# Designing an antibody Fv against MJ0746

A lysine sits on a helix of the target, flanked by methionines, so that a positive charge lies in the middle of an oily patch. The target is MJ0746, an uncharacterized protein from Methanocaldococcus jannaschii, and the binder is an antibody Fv. Each effect described here rests on a computer's assessment of a predicted interface, so neither structures nor outcomes are measured.

Target sequence: MELDLINEHKIGVTKGTELEKEVQANFEGECKEVGLYLAMARQAQREGLPEVAEVLIRIAMEEAQHAAHFAEMNGLISENLKENIEMMLKGECMANKEKKAAATKAKELGIDPAHDFFDESSRDEARHAKMLKGILDRYFK

Starting design: VH: QVQLVQSGAEVKKPGASVKVSCKAFGYNIYISFMHWVRQAPGQGLEWVGWIVSKFDKERYAQKFQGRVTMTRDTSISTAYMELSRLRSDDTAVYYCARDKTSEFWILDSWGQGTMVTVSS VL: DIQMTQSPSSVSASVGDRVTIACQASQYIDDLLNWYQQRPGKAPQLLIYKASTLESGVPSRFSGSGSGTDFTLTINSLQPEDFATYYCQQAYDELLTFGGGTKLEIK

Structure prediction before any mutation:
């Protein structure tokens, strides 16, 4: 059955317009704030304020939802889901190696906590790459 | 259909800079790697570098490090390569090329090339 | 950097011939090797990627093989439009490098 619809969602509606820079600034700001609110939530947990941490996590997720919408408005992902996953897979592969290199540098500098987290997150990026590859292999041949 | 259309030929003097543009049609330049490759008259292909907007990253061949800058303006779907402190051996055709999304480091679409001539 | 060595630098052949072009990497690159065709006055075009996979629209008379350090491009039943220069390119390292090229001349 062919669908005849109006008001369909479109990617890139603000791209090339006077709003593009404002949308981009909001995307980047909201992305940064997700990390900051989650860092504050970790702080609240250490201070014995779990109910404050829960509020901060909720705010972070709302900022993440805003960032996703702004990314779509400026065409920061394509209309093709397979292509988006393929590009993120490349990003995870690059991040895996770059974080390992940073872990090595942290070890040279004697900064053990930095080494430990860069090394851990490097392994996380490898796992993310495998997850994205699995999606491609199963659903996008 | 993917198409890359480059700016026109340039004639420059030694010591000047040149900025070549590459306008993309039929795909989203933000999510792809864009490569620049040059070819001196009668010579082979030489990779200059790549840029990818999505990850805010670029890499340049060692030979060009410090003289080349790659940028893009996604609002007009255009990538740029600027080469500074030009010398006569920079005379070449400069190509932009798109990286294939499904694999690393495969140049599956090429611009028509831009001739840059560096002469006194 | 990974150096790519092509041989021969040029070859003359007749329509209908089988031609083989070699490419050697200075280190192990798995099957991560691409082949490009450049006709005179034109931009290069992708022919083969990952050593043996034909790009969409490439005639089946083209084939590639190899892994590790030694790779070949084969053109079966050479056609007049195959007059061009052929380049290999390693895709193992993010710092791409090309072979020196092989010019195919039709007798």
């Amino acid at each position: 059955m062919e669908l005849d619809l109006i008001n369909e969602h479109k990617i890139g509606v603000t791209k090339g317009t006077e709003l593009e820079k404002e949308v981009q600034a909001n995307f980047e700001g909201e992305c940064k704030e997700v990390g900051l609110y989650l860092a504050m939530a970790r702080q609240a947990q250490r201070e014995g304020l779990p109910e404050v941490a829960e509020v901060l996590i909720r705010i972070a997720m709302e900022e993440a939802q805003h960032a996703a919408h702004f990314a779509e408005m400026n065409g920061l992902i394509s209309e093709n889901l397979k292509e988006n996953i393929e590009m993120m897979l490349k990003g995870e592969c690059m991040a895996n190696k770059e974080k390992k290199a940073a872990a090595t540098k942290a070890k040279e500098l004697g900064i053990d906590p930095a080494h430990d987290f860069f090394d851990e997150s490097s392994r996380d990026e490898a796992r993310h790459a495998k997850m994205l590859k699995g999606i491609l292999d199963r659903y996008f041949k | 259909q993917v198409q890359l259309v480059q700016s026109g030929a340039e004639v420059k003097k030694p010591g000047a800079s040149v900025k070549v543009s590459c306008k993309a049609f039929g795909y989203n330049i933000y999510i792809s790697f864009m490569h620049w490759v040059r070819q001196a008259p009668g010579q082979g292909l030489e990779w200059v570098g790549w840029i990818v907007s999505k990850f805010d990253k670029e890499r340049y061949a060692q030979k060009f490090q410090g003289r080349v800058t790659m940028t893009r303006d996604t609002s007009i779907s255009t990538a740029y390569m600027e080469l500074s402190r030009l010398r006569s051996d920079d005379t070449a055709v400069y190509y932009c090329a798109r990286d294939k999304t499904s694999e690393f480091w495969i140049l599956d679409s090429w611009g028509q090339g831009t001739m840059v001539t560096v002469s006194s | 950097d990974i150096q790519m060595t092509q041989s021969p630098s040029s070859v003359s052949a007749s329509v209908g011939d089988r031609v083989t072009i070699a490419c050697q990497a200075s280190q192990y690159i798995d099957d991560l090797l691409n082949w490009y065709q450049q006709r005179p006055g034109k931009a290069p075009q992708l022919l083969i990627y990952k050593a043996s996979t034909l790009e969409s629209g490439v005639p089946s008379r083209f084939s590639g093989s190899g892994s590790g350090t030694d790779f070949t491009l084969t053109i079966n039943s050479l056609q007049p439009e195959d007059f061009a220069t052929y380049y290999c390119q390693q895709a193992y390292d993010e710092l791409l490098t090309f072979g020196g090229g092989t010019k195919l001349e039709i007798k």

Numbering runs sequentially along each chain and follows no antibody scheme. The lysine is target K90, and the methionines are M87, M88 and M94. In the starting design, heavy-chain D99 forms a salt bridge with the lysine, while heavy-chain F33, W50, F55 and F104 cover the patch. On one side, heavy-chain K57 and R59 pair with target E98. On the other, heavy-chain N28, Y30 and K54 meet the target loop running from G75 to S78.

Candidate 1. Heavy-chain I31R leaves predicted affinity about the same. The isoleucine, in CDR-H1, only grazes the target loop and neighbouring helix. Arginine lies along target L76, I77 and S78 and hydrogen-bonds to the backbone of G75 and I77. Heavy-chain T74 gains a hydrogen bond to target K15, but heavy-chain K54 loses its bond to the target L76 backbone. Gains and losses may cancel, and the starting design stays.

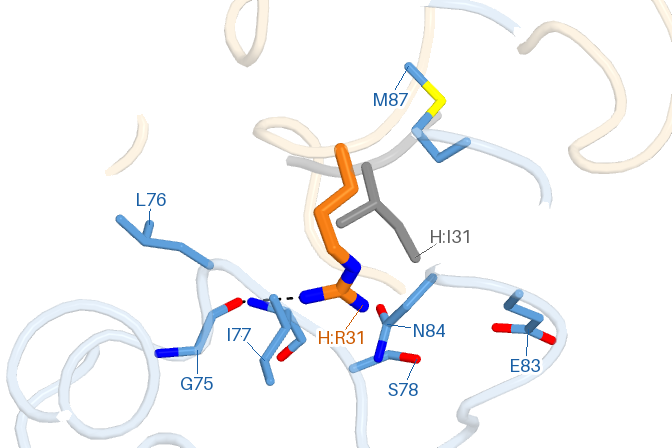
Heavy-chain I31R, with the old side chain in gray, the new one in orange, and target residues including G75 to S78 in blue. These views use one predicted model apiece and draw its polar contacts as dashes; the text counts only contacts that most of the models share.

Candidate 2. With heavy-chain D99E, predicted affinity is higher. This CDR-H3 position forms a salt bridge with target K90 both before and after the change, and heavy-chain T101 now also rests against target M87. Glutamate carries the same charge as aspartate on a side chain one carbon longer, which probably lets it meet the lysine with better geometry. The change is carried forward.

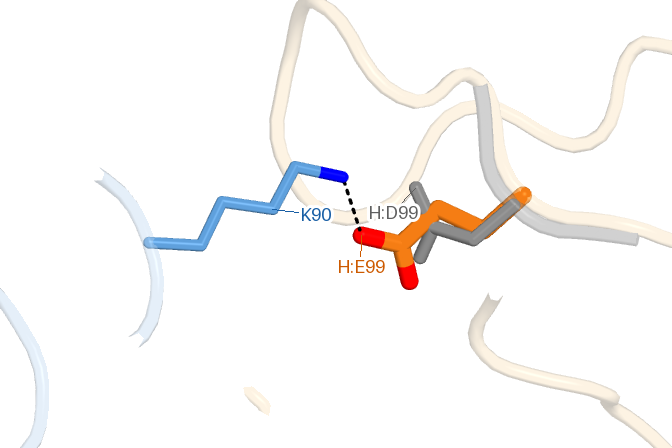
Heavy-chain D99E beside target K90.

Candidate 3. Heavy-chain I31R + F104W gives a predicted affinity similar to that of the best design so far. Arginine again bonds to the target G75 backbone. In CDR-H3, the phenylalanine covers target K90, C93 and M94, whereas tryptophan shifts to L89 and K90. Some packing is added around CDR-H2, but the hydrogen bonds from heavy-chain K54 to target L76 and from the heavy-chain K100 backbone to target K90 disappear. It looks like an even exchange, and neither change is kept.

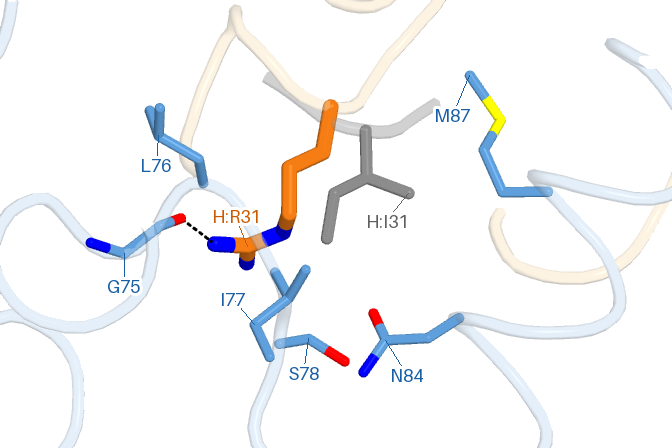
Heavy-chain I31R with target G75 to S78, N84 and M87.

Candidate 4. Heavy-chain F33Y + S102Y makes predicted affinity far lower. Beforehand, heavy-chain F33 in CDR-H1 sits against target M87, K90 and M94, and heavy-chain S102 in CDR-H3 just brushes target E86 and K90. The altered antibody cannot be placed reliably on the target, so there are no new contacts to read. A hydroxyl buried among methionines could be costly, as could a large ring replacing serine, but the two effects cannot be separated. Both changes are dropped.

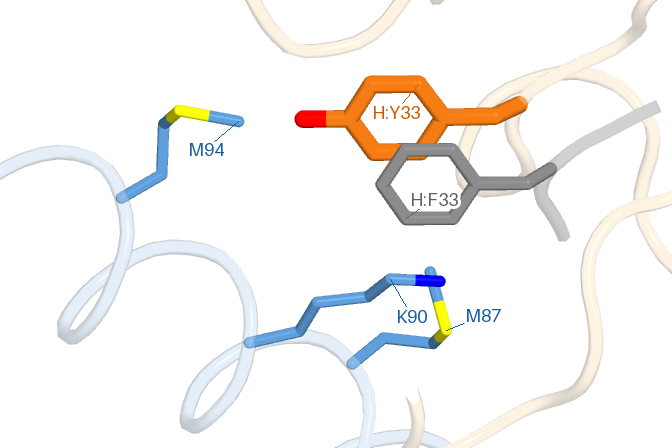
Heavy-chain F33Y with target M87, K90 and M94.

Candidate 5. For heavy-chain F55A + T101Q, predicted affinity is lower. The CDR-H2 phenylalanine lies over target M87, M88 and G91, while alanine makes no lasting contact. In CDR-H3, glutamine trades the threonine's hydrogen bond to target E86 for one to the E83 backbone. Glycine leaves a hollow on a helix that a ring can fill, so uncovering target G91 is a plausible cost, although the glutamine may contribute. The pair is set aside.

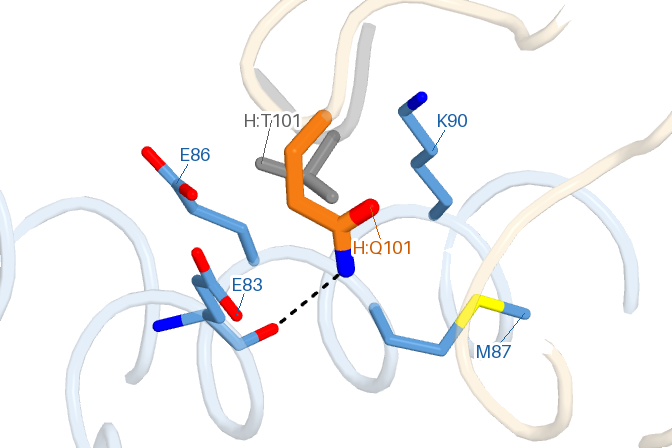
Heavy-chain T101Q with target E83, E86, M87 and K90.

Candidate 6. Heavy-chain I31R, now made alone on the design carrying D99E, gives lower predicted affinity. Here the isoleucine already rests on target I77, S78 and M87. Arginine adds L76 and the G75 backbone but gives up M87. Heavy-chain F33 also loses target K90, heavy-chain T101 loses target E83, and heavy-chain K54 loses its bond to the loop, despite new contacts elsewhere with target K15. There may be more to lose than in candidate 1, where the isoleucine is hardly engaged. The change is not kept.

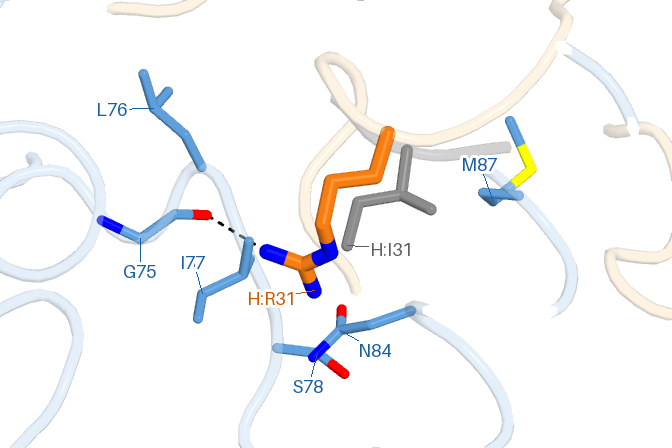
Heavy-chain I31R beside the target loop G75 to S78, with N84 and M87.

Candidate 7. After heavy-chain K100Q + S102H, predicted affinity is essentially unchanged. Position 100 in CDR-H3 bonds to target K90 through its backbone, which glutamine can do just as lysine does. The histidine leans on target E86, which the serine scarcely reaches, while heavy-chain F33 slips off target K90. An added contact need not bring a net gain, and the best design so far stands.

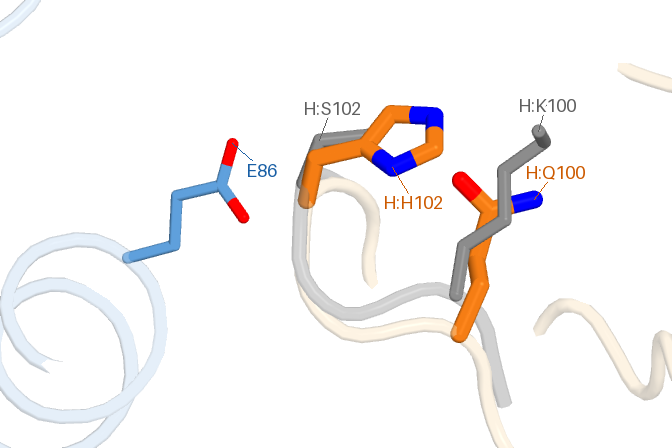
Heavy-chain K100Q + S102H with target E86.

Candidate 8. Heavy-chain K54L + F104Y makes no appreciable difference to predicted affinity. In CDR-H2, the lysine bonds to the target L76 backbone and lies against M88, whereas leucine only skims that surface. The tyrosine keeps the phenylalanine's contacts with target K90 and M94, loses C93 and adds a hydrogen bond to the K90 backbone. The changes may offset each other or each matter little, and neither is retained.

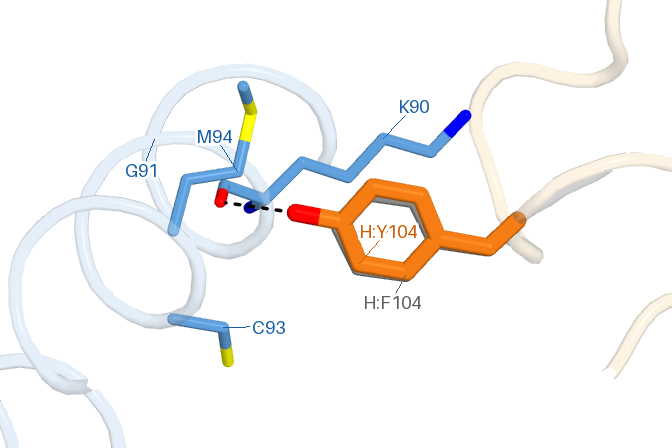
Heavy-chain F104Y with target K90, G91, C93 and M94.

Candidate 9. With heavy-chain E99D + T101K, predicted affinity is much lower. The first change shortens the acid paired with target K90, undoing candidate 2. The second removes a threonine that touches target E83 and M87 and hydrogen-bonds to E86. No trustworthy arrangement of the complex emerges, so any explanation is inference: a new positive charge near target K90 might repel it or compete for its acidic partner. Both changes are discarded.

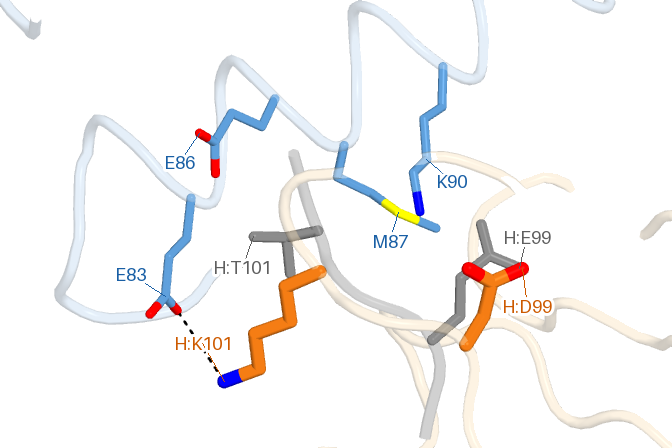
Heavy-chain E99D + T101K with target E83, E86, M87 and K90.

Candidate 10. Heavy-chain K54F + F104W yields higher predicted affinity. Phenylalanine gives up the lysine's bond to target L76 but spreads over I77, M87 and M88, and flexible methionines generally fit well against aromatic rings. The tryptophan again sits on target L89 and K90, and neighbouring heavy-chain W105 joins it on the lysine. The gain comes despite lost hydrogen bonds at heavy-chain K100 and T101. Neither change is tested alone, so the credit belongs to the pair, and both are carried forward.

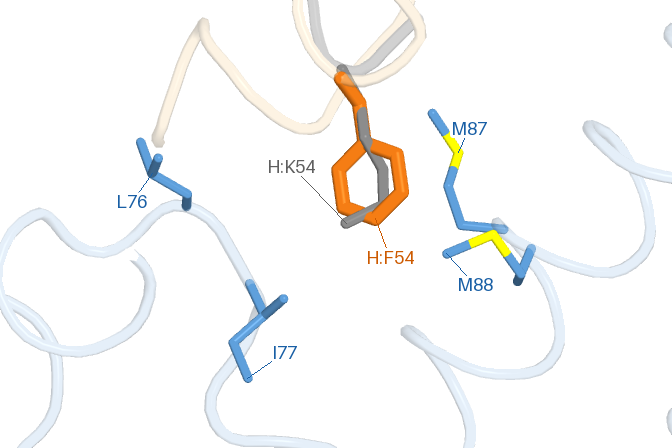
Heavy-chain K54F with target L76, I77, M87 and M88.

Candidate 11. Heavy-chain E99L + S102H sends predicted affinity far lower. Leucine still touches target K90 but cannot form the glutamate's salt bridge. Histidine preserves the hydrogen bond that the serine now makes to target E86 and adds packing there. Since the same histidine is tolerated in candidate 7, the likelier cause is a lysine left among nonpolar side chains without a countercharge, though this pair does not isolate it. The best design so far is unchanged.

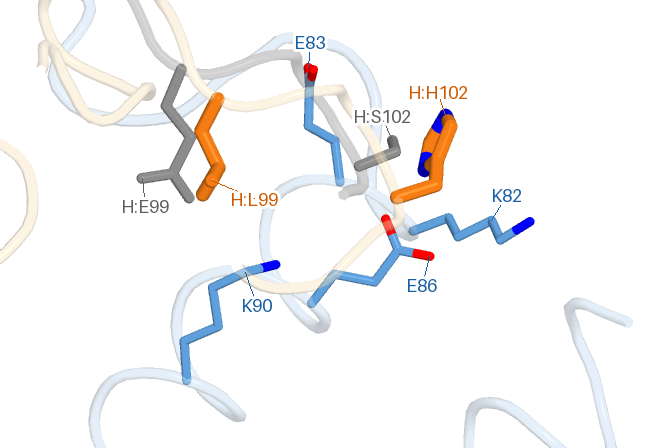
Heavy-chain E99L + S102H with target K82, E83, E86 and K90.

Candidate 12. For heavy-chain I31R + light-chain D93S, predicted affinity is higher. Arginine keeps the isoleucine's present contacts with target L76, I77 and S78 and adds the G75 backbone bond. Heavy-chain W104 gains target C93, and heavy-chain W105 gains target M94. Light-chain position 93, in CDR-L3, has no stable target contact as either residue, so contacts cannot explain any part it plays. Arginine may suit this background because the isoleucine has no M87 contact to surrender and heavy-chain position 54 has no loop bond to lose. Its share remains uncertain, and both changes are kept.

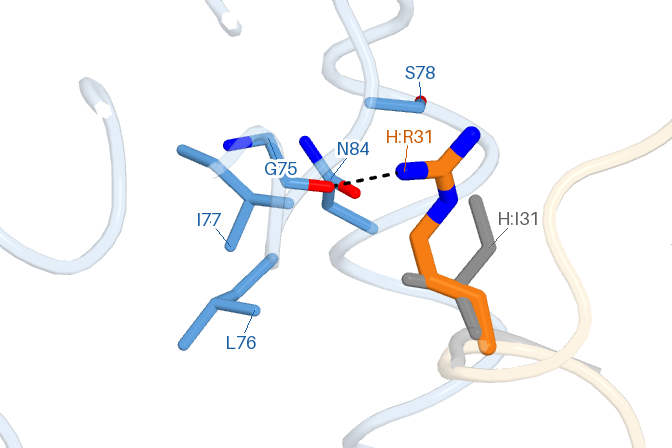
Heavy-chain I31R with target G75 to S78 and N84.

Candidate 13. Heavy-chain R31V + W104D results in much lower predicted affinity. Valine leaves the target loop for E83 and M87, and heavy-chain N28 loses its bond to target G75 as well. Aspartate makes a new salt bridge with target K90 but abandons the tryptophan's contacts with L89 and C93. An extra charge pair apparently cannot make up for the combined loss of loop contacts and aromatic cover. Neither change is adopted.

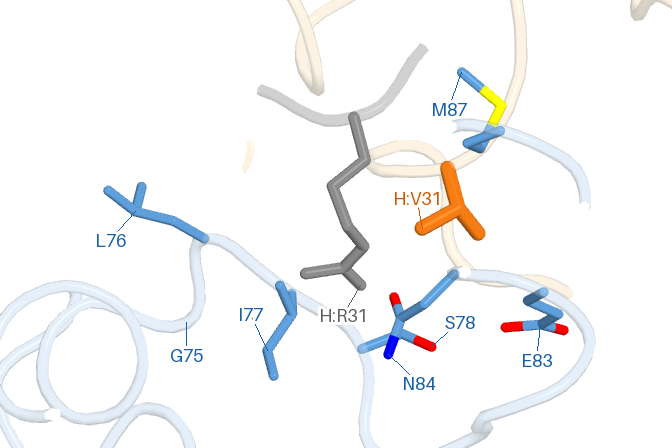
Heavy-chain R31V with target G75 to S78, E83, N84 and M87.

Candidate 14. With heavy-chain R31A + F54I, predicted affinity is lower. Alanine loses the arginine's hold on the target loop and only just reaches M87. Isoleucine keeps the phenylalanine's contact with target M87 but not M88, and heavy-chain W105 comes away from target M94. Both smaller side chains cover less of the target, which probably accounts for the drop, and the pair is left out.

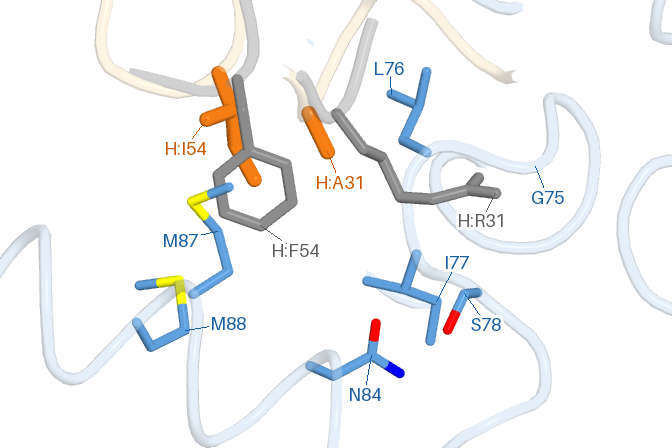
Heavy-chain R31A + F54I with target G75 to S78, N84, M87 and M88.

The best design overall is candidate 12, which carries heavy-chain I31R + K54F + D99E + F104W and light-chain D93S. Its predicted affinity is far higher than that of the starting design, and its interface is modelled with confidence.

Final design: VH: QVQLVQSGAEVKKPGASVKVSCKAFGYNIYRSFMHWVRQAPGQGLEWVGWIVSFFDKERYAQKFQGRVTMTRDTSISTAYMELSRLRSDDTAVYYCAREKTSEWWILDSWGQGTMVTVSS VL: DIQMTQSPSSVSASVGDRVTIACQASQYIDDLLNWYQQRPGKAPQLLIYKASTLESGVPSRFSGSGSGTDFTLTINSLQPEDFATYYCQQAYSELLTFGGGTKLEIK

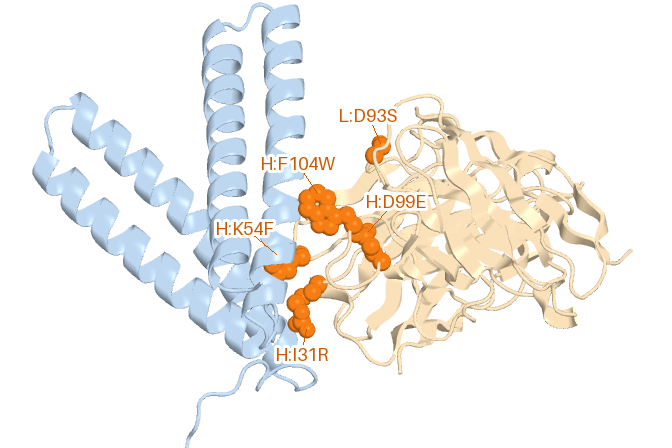
The whole final complex, with the target in pale blue, the binder in pale orange and the side chains that differ from the start as orange spheres.

Against this target, the predictions favor a binder that gives K90 an acidic partner and surrounds it with aromatic rings. Glutamate is preferred to aspartate at heavy-chain position 99, the only gain traced to a single change. Heavy-chain F33, W50, F54, F55, W104 and W105 cover the target helix from M87 to M94. At the edges, heavy-chain K57 and R59 supply positive charge for target E98, and the small polar heavy-chain T101 and S102 meet target E83 and E86. The target loop offers backbone hydrogen bonds to heavy-chain N28 and R31, although the arginine is favored only in company with the other final changes.

The predictions disfavor designs that shorten or remove the acid at heavy-chain position 99, or that put smaller side chains in place of the final heavy-chain R31, F54, F55 or W104. They also disfavor those with tyrosines at heavy-chain positions 33 and 102 together, or with lysine or glutamine at 101. Most of these warnings come from paired changes, so they apply most firmly to the combinations tried.